# Fitting a nanobody to an ester cyclase

A glutamate sits between a phenylalanine and a glycine in a loop of our target, an ester cyclase from Bacteroidota, placing a negative charge right beside an oily ring. The binder is a nanobody of 114 residues with three variable loops, CDR1, CDR2 and CDR3.

Target sequence: MKKSRCAVLMLTACMFINSCSSYKQEIDLDANRDVVRHYHRIWTDGKIAELDKILAFDFVCHFINGIEWKGIEGAKYSISSHRKIFPDWNEEIVDMVSEGDKVVTRYKSTGTHQGAFEGLDSTGIKVTIYETSIYRIADGKIAEQWGFPDALSLKNQLSGKK

Starting nanobody: QVQLVESGGGLVQAEGSLRLSCLVSGDIPGVFNMGWYRQAPGKQREFVARINYADSTEYADSVRGRFTISKDNSKKTLYLQMGSLQPEDTAVYYCRLRFWFDYWGQGTQVTVSS

Predicted complex (target, then binder):
């Protein structure tokens, strides 16, 4: 009877160890999700100085059409340039998936066309598109991003096509 | 609308030089990918050179060391300086501008005679 109770306690201790390990992994994934939420907020509020806290020194964004934004300064320029065109740009995360060192977001982007963009002067048109980004997290910071906007929908909205 | 207008093409002897220009019309931010592509008769359009917002450049292996891409943001103009031209460089050369949207020029003919 004492050996059977010791065996049960040992099995219970293993279960506790596994639960603690699972809890630690979930906490790390939540931290990764939080840094990505912060990045999307910066696109919405324009607080680009906060990028120093959340981007890796060697950050790279791979955008469509072979465009790359390199480093924290590349990201700052990307965001500030975009917000000159759409000063009210807003990004709302509608889906988020994380596993390992990756976070994926699907998000709703809205803005009013208020600056020169793709050969158009300000049209005042309010646009809504959905985008997807894949993020690689390293050492608690965003190290790499792959961005996939619905550029066809944006072009059609700005040109008056649906 | 954004329009791209190439110029500077023509007939040149082997080992000669040409400078292509691409004028960008329309208001666009200075944050975009610009490049040159070419299409020889009977071949697919191929990459030649590109330059990004930070003036980082990339070249096809076939032109590296002979061609130089540059831009002048104040003139809204992209350049391709072509040196040591060979008959294999004969093609229609296209300017390309890429940001959210993708634009092509109408092309300029370069013919290198042997």
């Amino acid at each position: 009877m004492k050996k059977s109770r010791c065996a049960v306690l040992m099995l219970t201790a293993c279960m506790f160890i596994n639960s603690c390990s699972s809890y630690k992994q979930e906490i790390d994934l939540d931290a990764n999700r939080d840094v990505v939420r912060h990045y999307h907020r910066i696109w919405t509020d324009g607080k680009i100085a906060e990028l120093d806290k959340i981007l890796a020194f060697d950050f790279v964004c791979h955008f469509i059409n072979g465009i790359e934004w390199k480093g924290i300064e590349g990201a700052k320029y990307s965001i500030s340039s975009h917000r000159k065109i759409f000063p009210d740009w807003n990004e709302e995360i509608v889906d988020m998936v994380s596993e390992g060192d990756k976070v994926v977001t699907r998000y709703k982007s809205t803005g009013t066309h208020q600056g020169a963009f793709e050969g158009l002067d300000s049209t005042g048109i309010k646009v809504t598109i959905y985008e997807t980004s894949i993020y690689r997290i390293a050492d608690g910071k965003i190290a790499e991003q792959w961005g996939f906007p619905d550029a066809l929908s944006l072009k059609n909205q700005l040109s008056g096509k649906k | 609308q954004v329009q791209l207008v190439e110029s500077g093409g023509g007939l040149v002897q082997a080992e000669g030089s040409l400078r292509l220009s691409c004028l960008v019309s329309g208001d666009i931010p200075g944050v975009f990918n610009m490049g040159w592509y070419r299409q020889a008769p009977g071949k697919q359009r191929e990459f030649v050179a590109r330059i990004n917002y930070a003036d980082s450049t990339e070249y096809a292996d076939s032109v590296r060391g002979r061609f130089t891409i540059s831009k002048d943001n104040s003139k809204k103009t992209l350049y391709l300086q072509m040196g040591s031209l060979q008959p294999e460089d004969t093609a229609v050369y296209y300017c390309r501008l890429r940001f959210w949207f993708d634009y092509w020029g109408q092309g300029t003919q370069v013919t290198v005679s042997s």

Every structure here is a computational prediction, and every outcome is calculated from the modelled interface rather than measured. Residues are numbered sequentially along each chain, not by an antibody scheme.

Each variant makes one substitution in the working design, the best design so far. We begin with the starting nanobody, which cannot be placed reliably on the target.

## CDR1 and the end of CDR3

Q: Is the I28R variant, in CDR1, an improvement over the working design?

A: No, its predicted binding is on par, so Ile28 stays. The long, positive arginine only grazes the target's Glu118, apparently gaining little from the opposite charge.

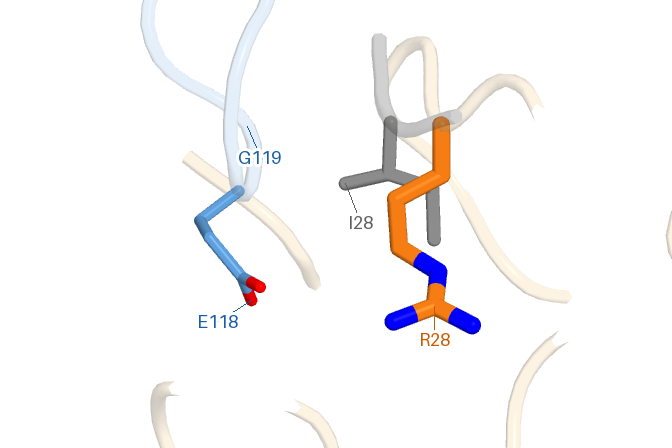
I28R, with the old side chain in gray, the new one in orange, and target residues Glu118 and Gly119 in blue. Here and below, any dashes link polar atoms that lie close in one sampled model; some don't hold up in repeat predictions, and the text doesn't count them.

Q: Does Y103R, at the end of CDR3, make the binder stickier?

A: No, it is predicted to be less sticky, and is dropped. Neither the aromatic tyrosine nor the flexible arginine gives a dependable placement, so contacts cannot explain the difference.

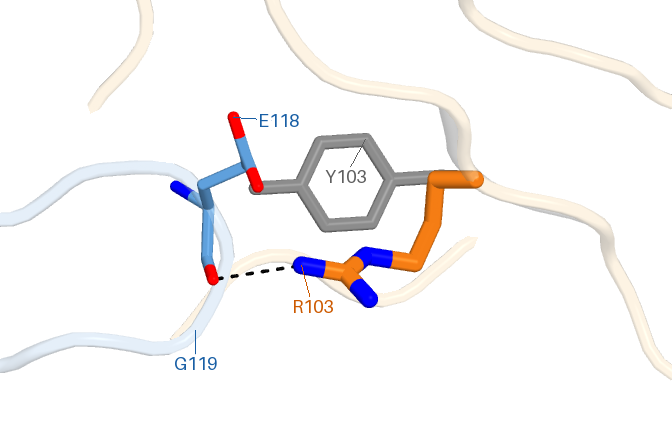
Y103R with target Glu118 and Gly119, the old binder laid onto the new pose.

Q: Could you say whether the binder attaches better after G30A, in CDR1?

A: No, it is expected to attach about as before, and Gly30 stays. Adding a methyl group leaves the binder's position just as unresolved.

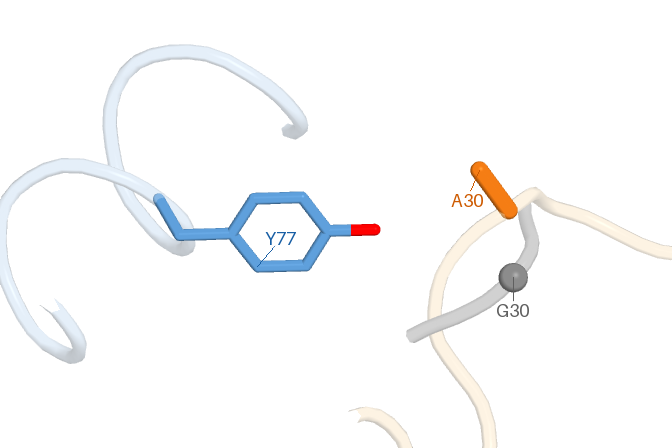
G30A with target Tyr77.

Q: Does Y103H reduce the binder's affinity for the target?

A: No, predicted affinity increases, and Y103H enters the working design. The binder now takes a definite position, with His103 resting against the target's Glu118 and hydrogen bonding to it. A compact ring that donates hydrogen bonds may suit this carboxylate better than the longer tyrosine or arginine.

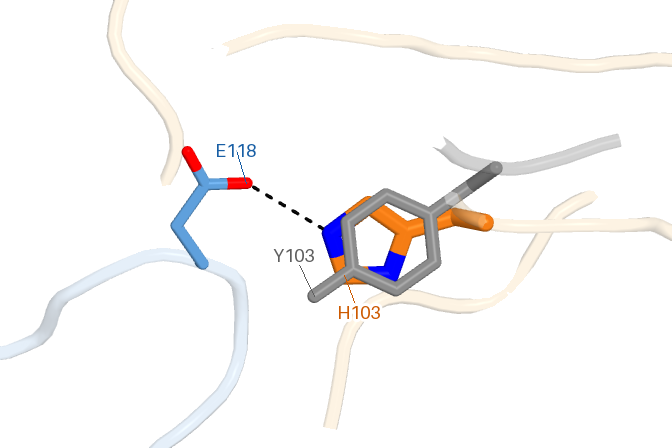
Y103H with target Glu118.

Q: Does I28V strengthen how the binder holds onto the target?

A: No, modelled binding gets weaker, so Ile28 remains. It brushes the target's Glu118 and Gly119, whereas with valine, one carbon smaller, the placement becomes uncertain. Such light contact does little to explain the loss.

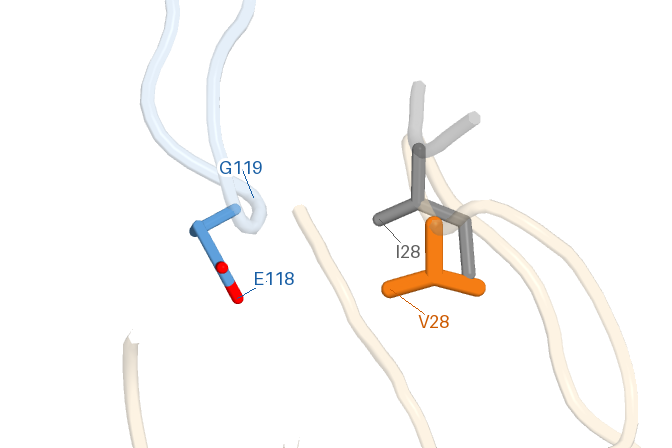
I28V with target Glu118 and Gly119.

Q: Is this a worse binder after D102S, in CDR3?

A: Yes, it is predicted to bind worse, and Asp102 stays. The aspartate has no lasting contact with the target, yet neutral serine leaves the complex poorly defined. Asp102 may help shape its own loop, though the contacts offer no explanation.

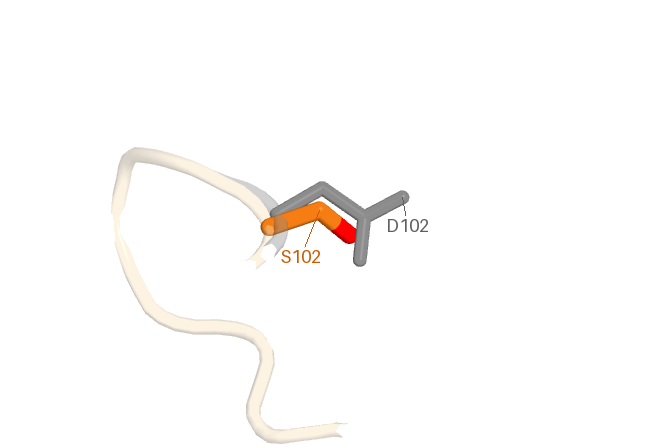
D102S, with no target residue near enough to draw.

## Around the target's glutamate loop

Q: Is the D27W variant, in CDR1, an improvement over the working design?

A: No, it is a predicted step backward and is set aside. The binder's Asp27 lies against the target's Ala116 and near the like charge of the target's Asp121. Tryptophan removes that repulsion, but the binder no longer settles into place, perhaps because the bulky ring does not fit.

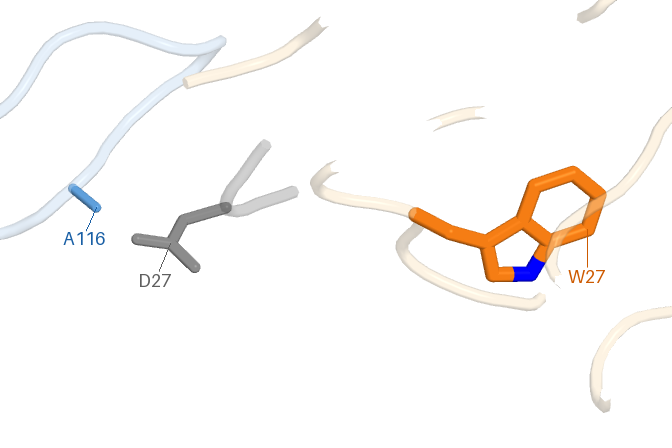
D27W with target Ala116, the variant laid onto the earlier design's pose.

Q: Does F101Y, in CDR3, make the binder stickier?

A: No, it is computed to be far less sticky, so Phe101 stays. Its ring nestles against the target's Phe117, Glu118, Leu154 and Lys155, while its backbone hydrogen bonds to Glu118. With tyrosine, no reliable arrangement emerges. The added hydroxyl may crowd this largely oily patch or be buried without a partner.

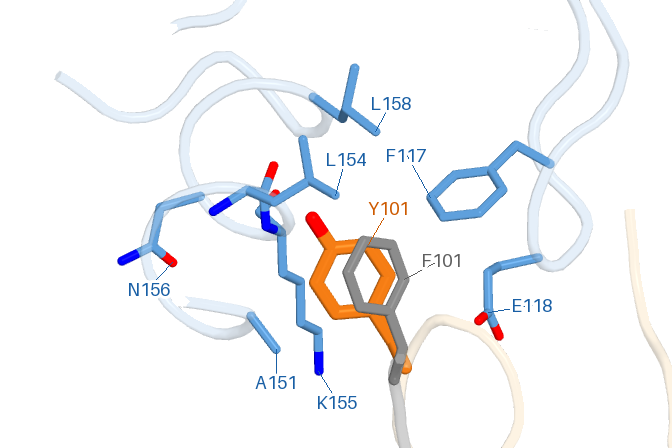
F101Y laid onto the earlier design's pose, with target residues including Phe117, Glu118, Leu154 and Lys155.

Q: Could you say whether the binder attaches better after F32Y, in CDR1?

A: Yes, it is predicted to attach better, and F32Y joins Y103H in the working design. Phe32 makes no consistent contact, whereas Tyr32 leans on the target's Glu118 and hydrogen bonds to both its side chain and its backbone. Here the added hydroxyl finds polar partners, which probably explains the gain.

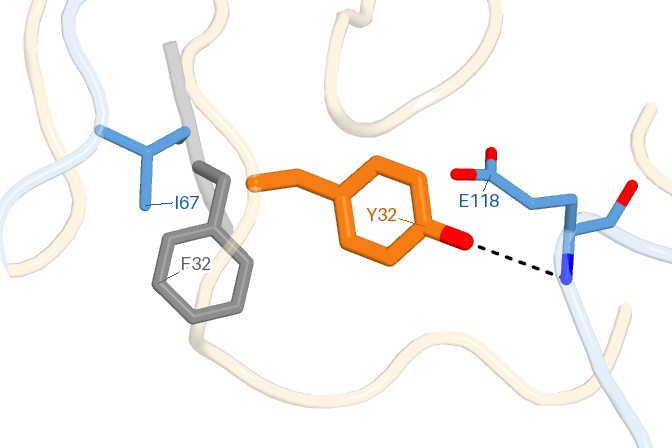
F32Y with target Ile67 and Glu118.

Q: Does F101L reduce the binder's affinity?

A: Yes, predicted affinity falls sharply, and Phe101 again stays. Phenylalanine spans the target's Phe117 and Glu118 in the loop and Leu154 and Lys155 in a helix, but with leucine the docking is uncertain. Since leucine is also hydrophobic and tyrosine also aromatic, the site seems to need a ring that is both flat and nonpolar.

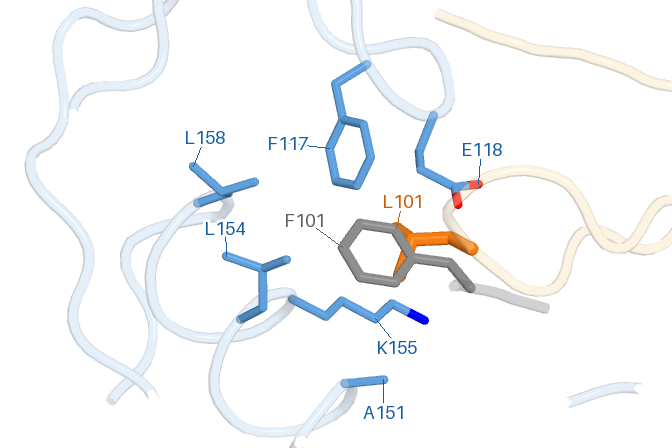
F101L laid onto the earlier design's pose, with target residues including Phe117, Glu118, Leu154 and Lys155.

## Along the target's strands

Q: Does Y53F, in CDR2, strengthen the binder's hold?

A: No, computed binding gets much weaker, so Tyr53 is kept. It lies against the target's Glu68 and hydrogen bonds to that residue's backbone. Phenylalanine lacks the hydroxyl, and the binder loses its defined position, suggesting that this bond helps anchor the current arrangement.

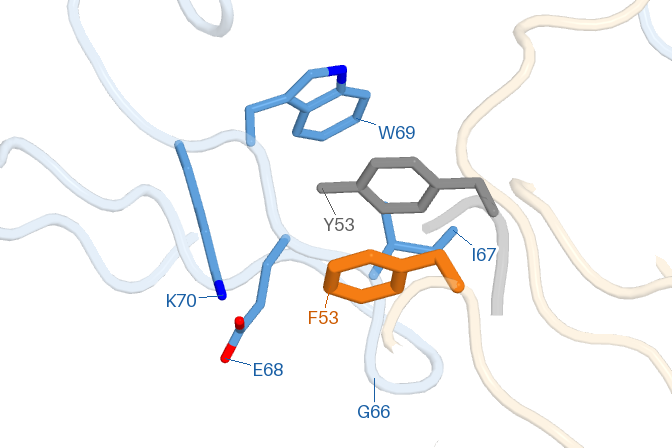
Y53F with target Gly66, Ile67, Glu68, Trp69 and Lys70.

Q: Is this a worse binder after F99I, in CDR3?

A: Yes, it is predicted to bind far worse, and Phe99 remains. Its ring sits among the target's Phe63, Ile67, Trp69 and Glu118, and its backbone hydrogen bonds to the target's Asn65. Isoleucine gives no trustworthy placement. A smaller, branched side chain probably cannot fill the space between these aromatic neighbours.

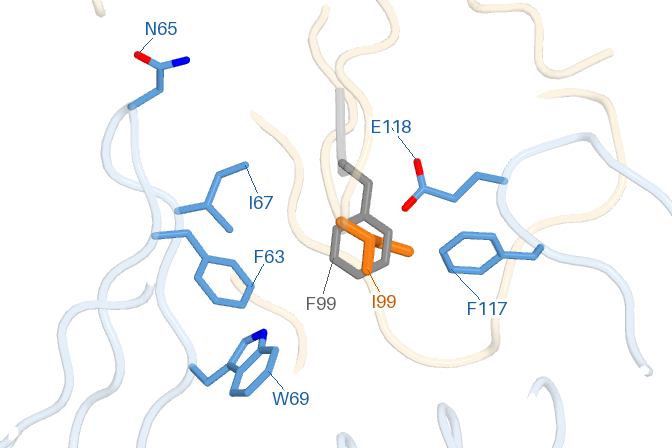
F99I with target Phe63, Asn65, Ile67, Trp69, Phe117 and Glu118.

Q: Is the W100S variant, also in CDR3, an improvement over the working design?

A: No, modelled binding takes a step backward, so Trp100 stays. Tryptophan covers a hydrophobic surface formed by the target's Phe63, Phe117, Ile129, Pro149, Ala151 and Leu154, and its backbone hydrogen bonds to the target's Glu118. With serine the binder docks differently, and Ser100 meets the target's Tyr77 and Ser78 instead. A small polar group presumably cannot hold the loop on that oily surface.

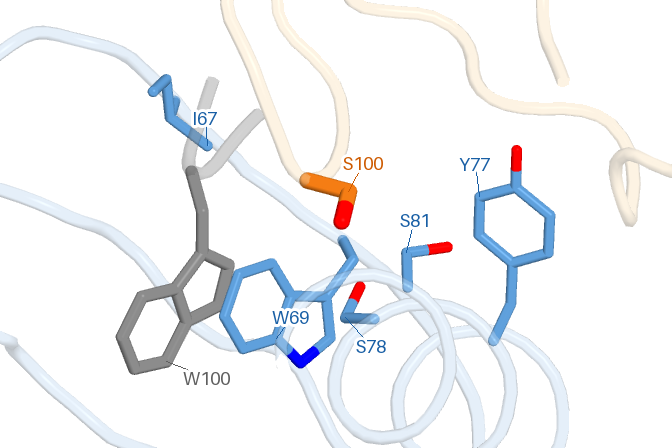
W100S with target Ile67, Trp69, Tyr77, Ser78 and Ser81, the old binder laid onto the new pose.

Q: Does N33V, in CDR1, make the binder stickier?

A: Yes, it is predicted to be far stickier, and N33V joins the working design. Asn33 hydrogen bonds to the backbone of the target's Asn65 and Gly66 and touches its Ile67. Valine gives up those bonds but keeps the contact with Ile67, a natural partner for a nonpolar side chain.

Other contacts shift too. The backbone of the binder's Gly30 gains a hydrogen bond to target Tyr77, and the binder's Val31 meets target Ser78. The binder's Tyr53 leaves target Glu68 for Tyr77, while its Phe99 parts from target Trp69. The gain may owe as much to this resettling as to valine's own contact.

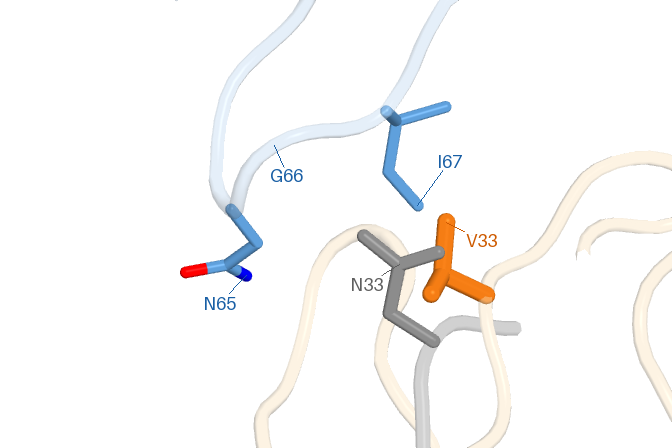
N33V with target Asn65, Gly66 and Ile67.

## Where CDR3 meets the glutamate

Q: Could you say whether the binder attaches better after H103Y, which restores the original tyrosine?

A: No, it is expected to attach less well, so His103 stays. Histidine hydrogen bonds to the target's Glu118, whereas tyrosine only skims it. This agrees with the earlier comparison and suggests that the reach and angle of the donor matter.

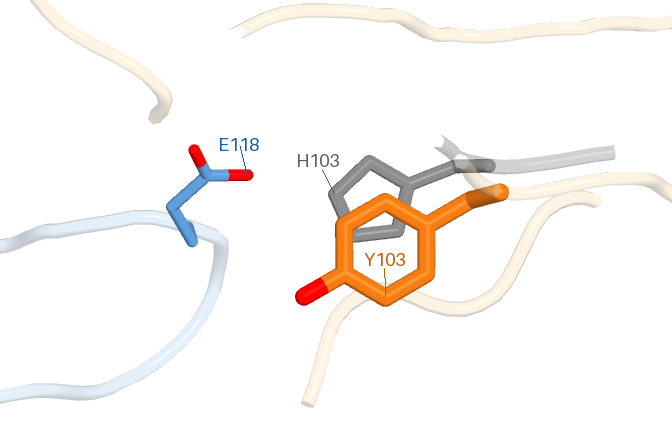
H103Y with target Glu118.

## The interface as a whole

The best design carries F32Y, N33V and Y103H. It is predicted to bind far better than the starting nanobody, with moderate confidence in its modelled interface.

Final nanobody: QVQLVESGGGLVQAEGSLRLSCLVSGDIPGVYVMGWYRQAPGKQREFVARINYADSTEYADSVRGRFTISKDNSKKTLYLQMGSLQPEDTAVYYCRLRFWFDHWGQGTQVTVSS

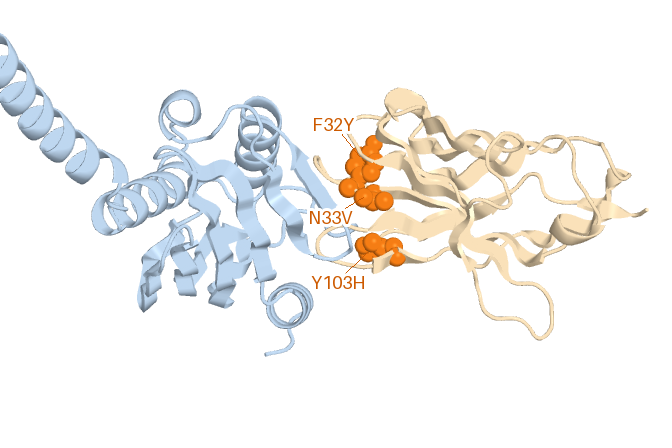
The whole final complex, with the target pale blue, the binder pale orange, and side chains that differ from the start as orange spheres.

The predictions favor an aromatic core in CDR3. The binder's Phe99, Trp100 and Phe101 cover the hydrophobic surface around the target's Phe63, Ile67, Phe117 and Leu154, while their backbone hydrogen bonds to the target's Asn65 and Glu118.

Around that core, they favor histidine at binder position 103 as a donor to target Glu118, and a small nonpolar valine at 33 against target Ile67. Tyrosine is preferred to phenylalanine at binder positions 32 and 53, although both comparisons precede N33V. Neither tyrosine's hydrogen bonds appear in the final interface, where Tyr53 rests on the target's Trp69 and Tyr77.

The predictions argue against shrinking the binder's core aromatics, adding a hydroxyl at 101, or placing arginine at 103, tryptophan at 27, valine at 28 or serine at 102. Above all, they favor large rings on the target's oily surface and well-placed hydrogen bond donors around its glutamate.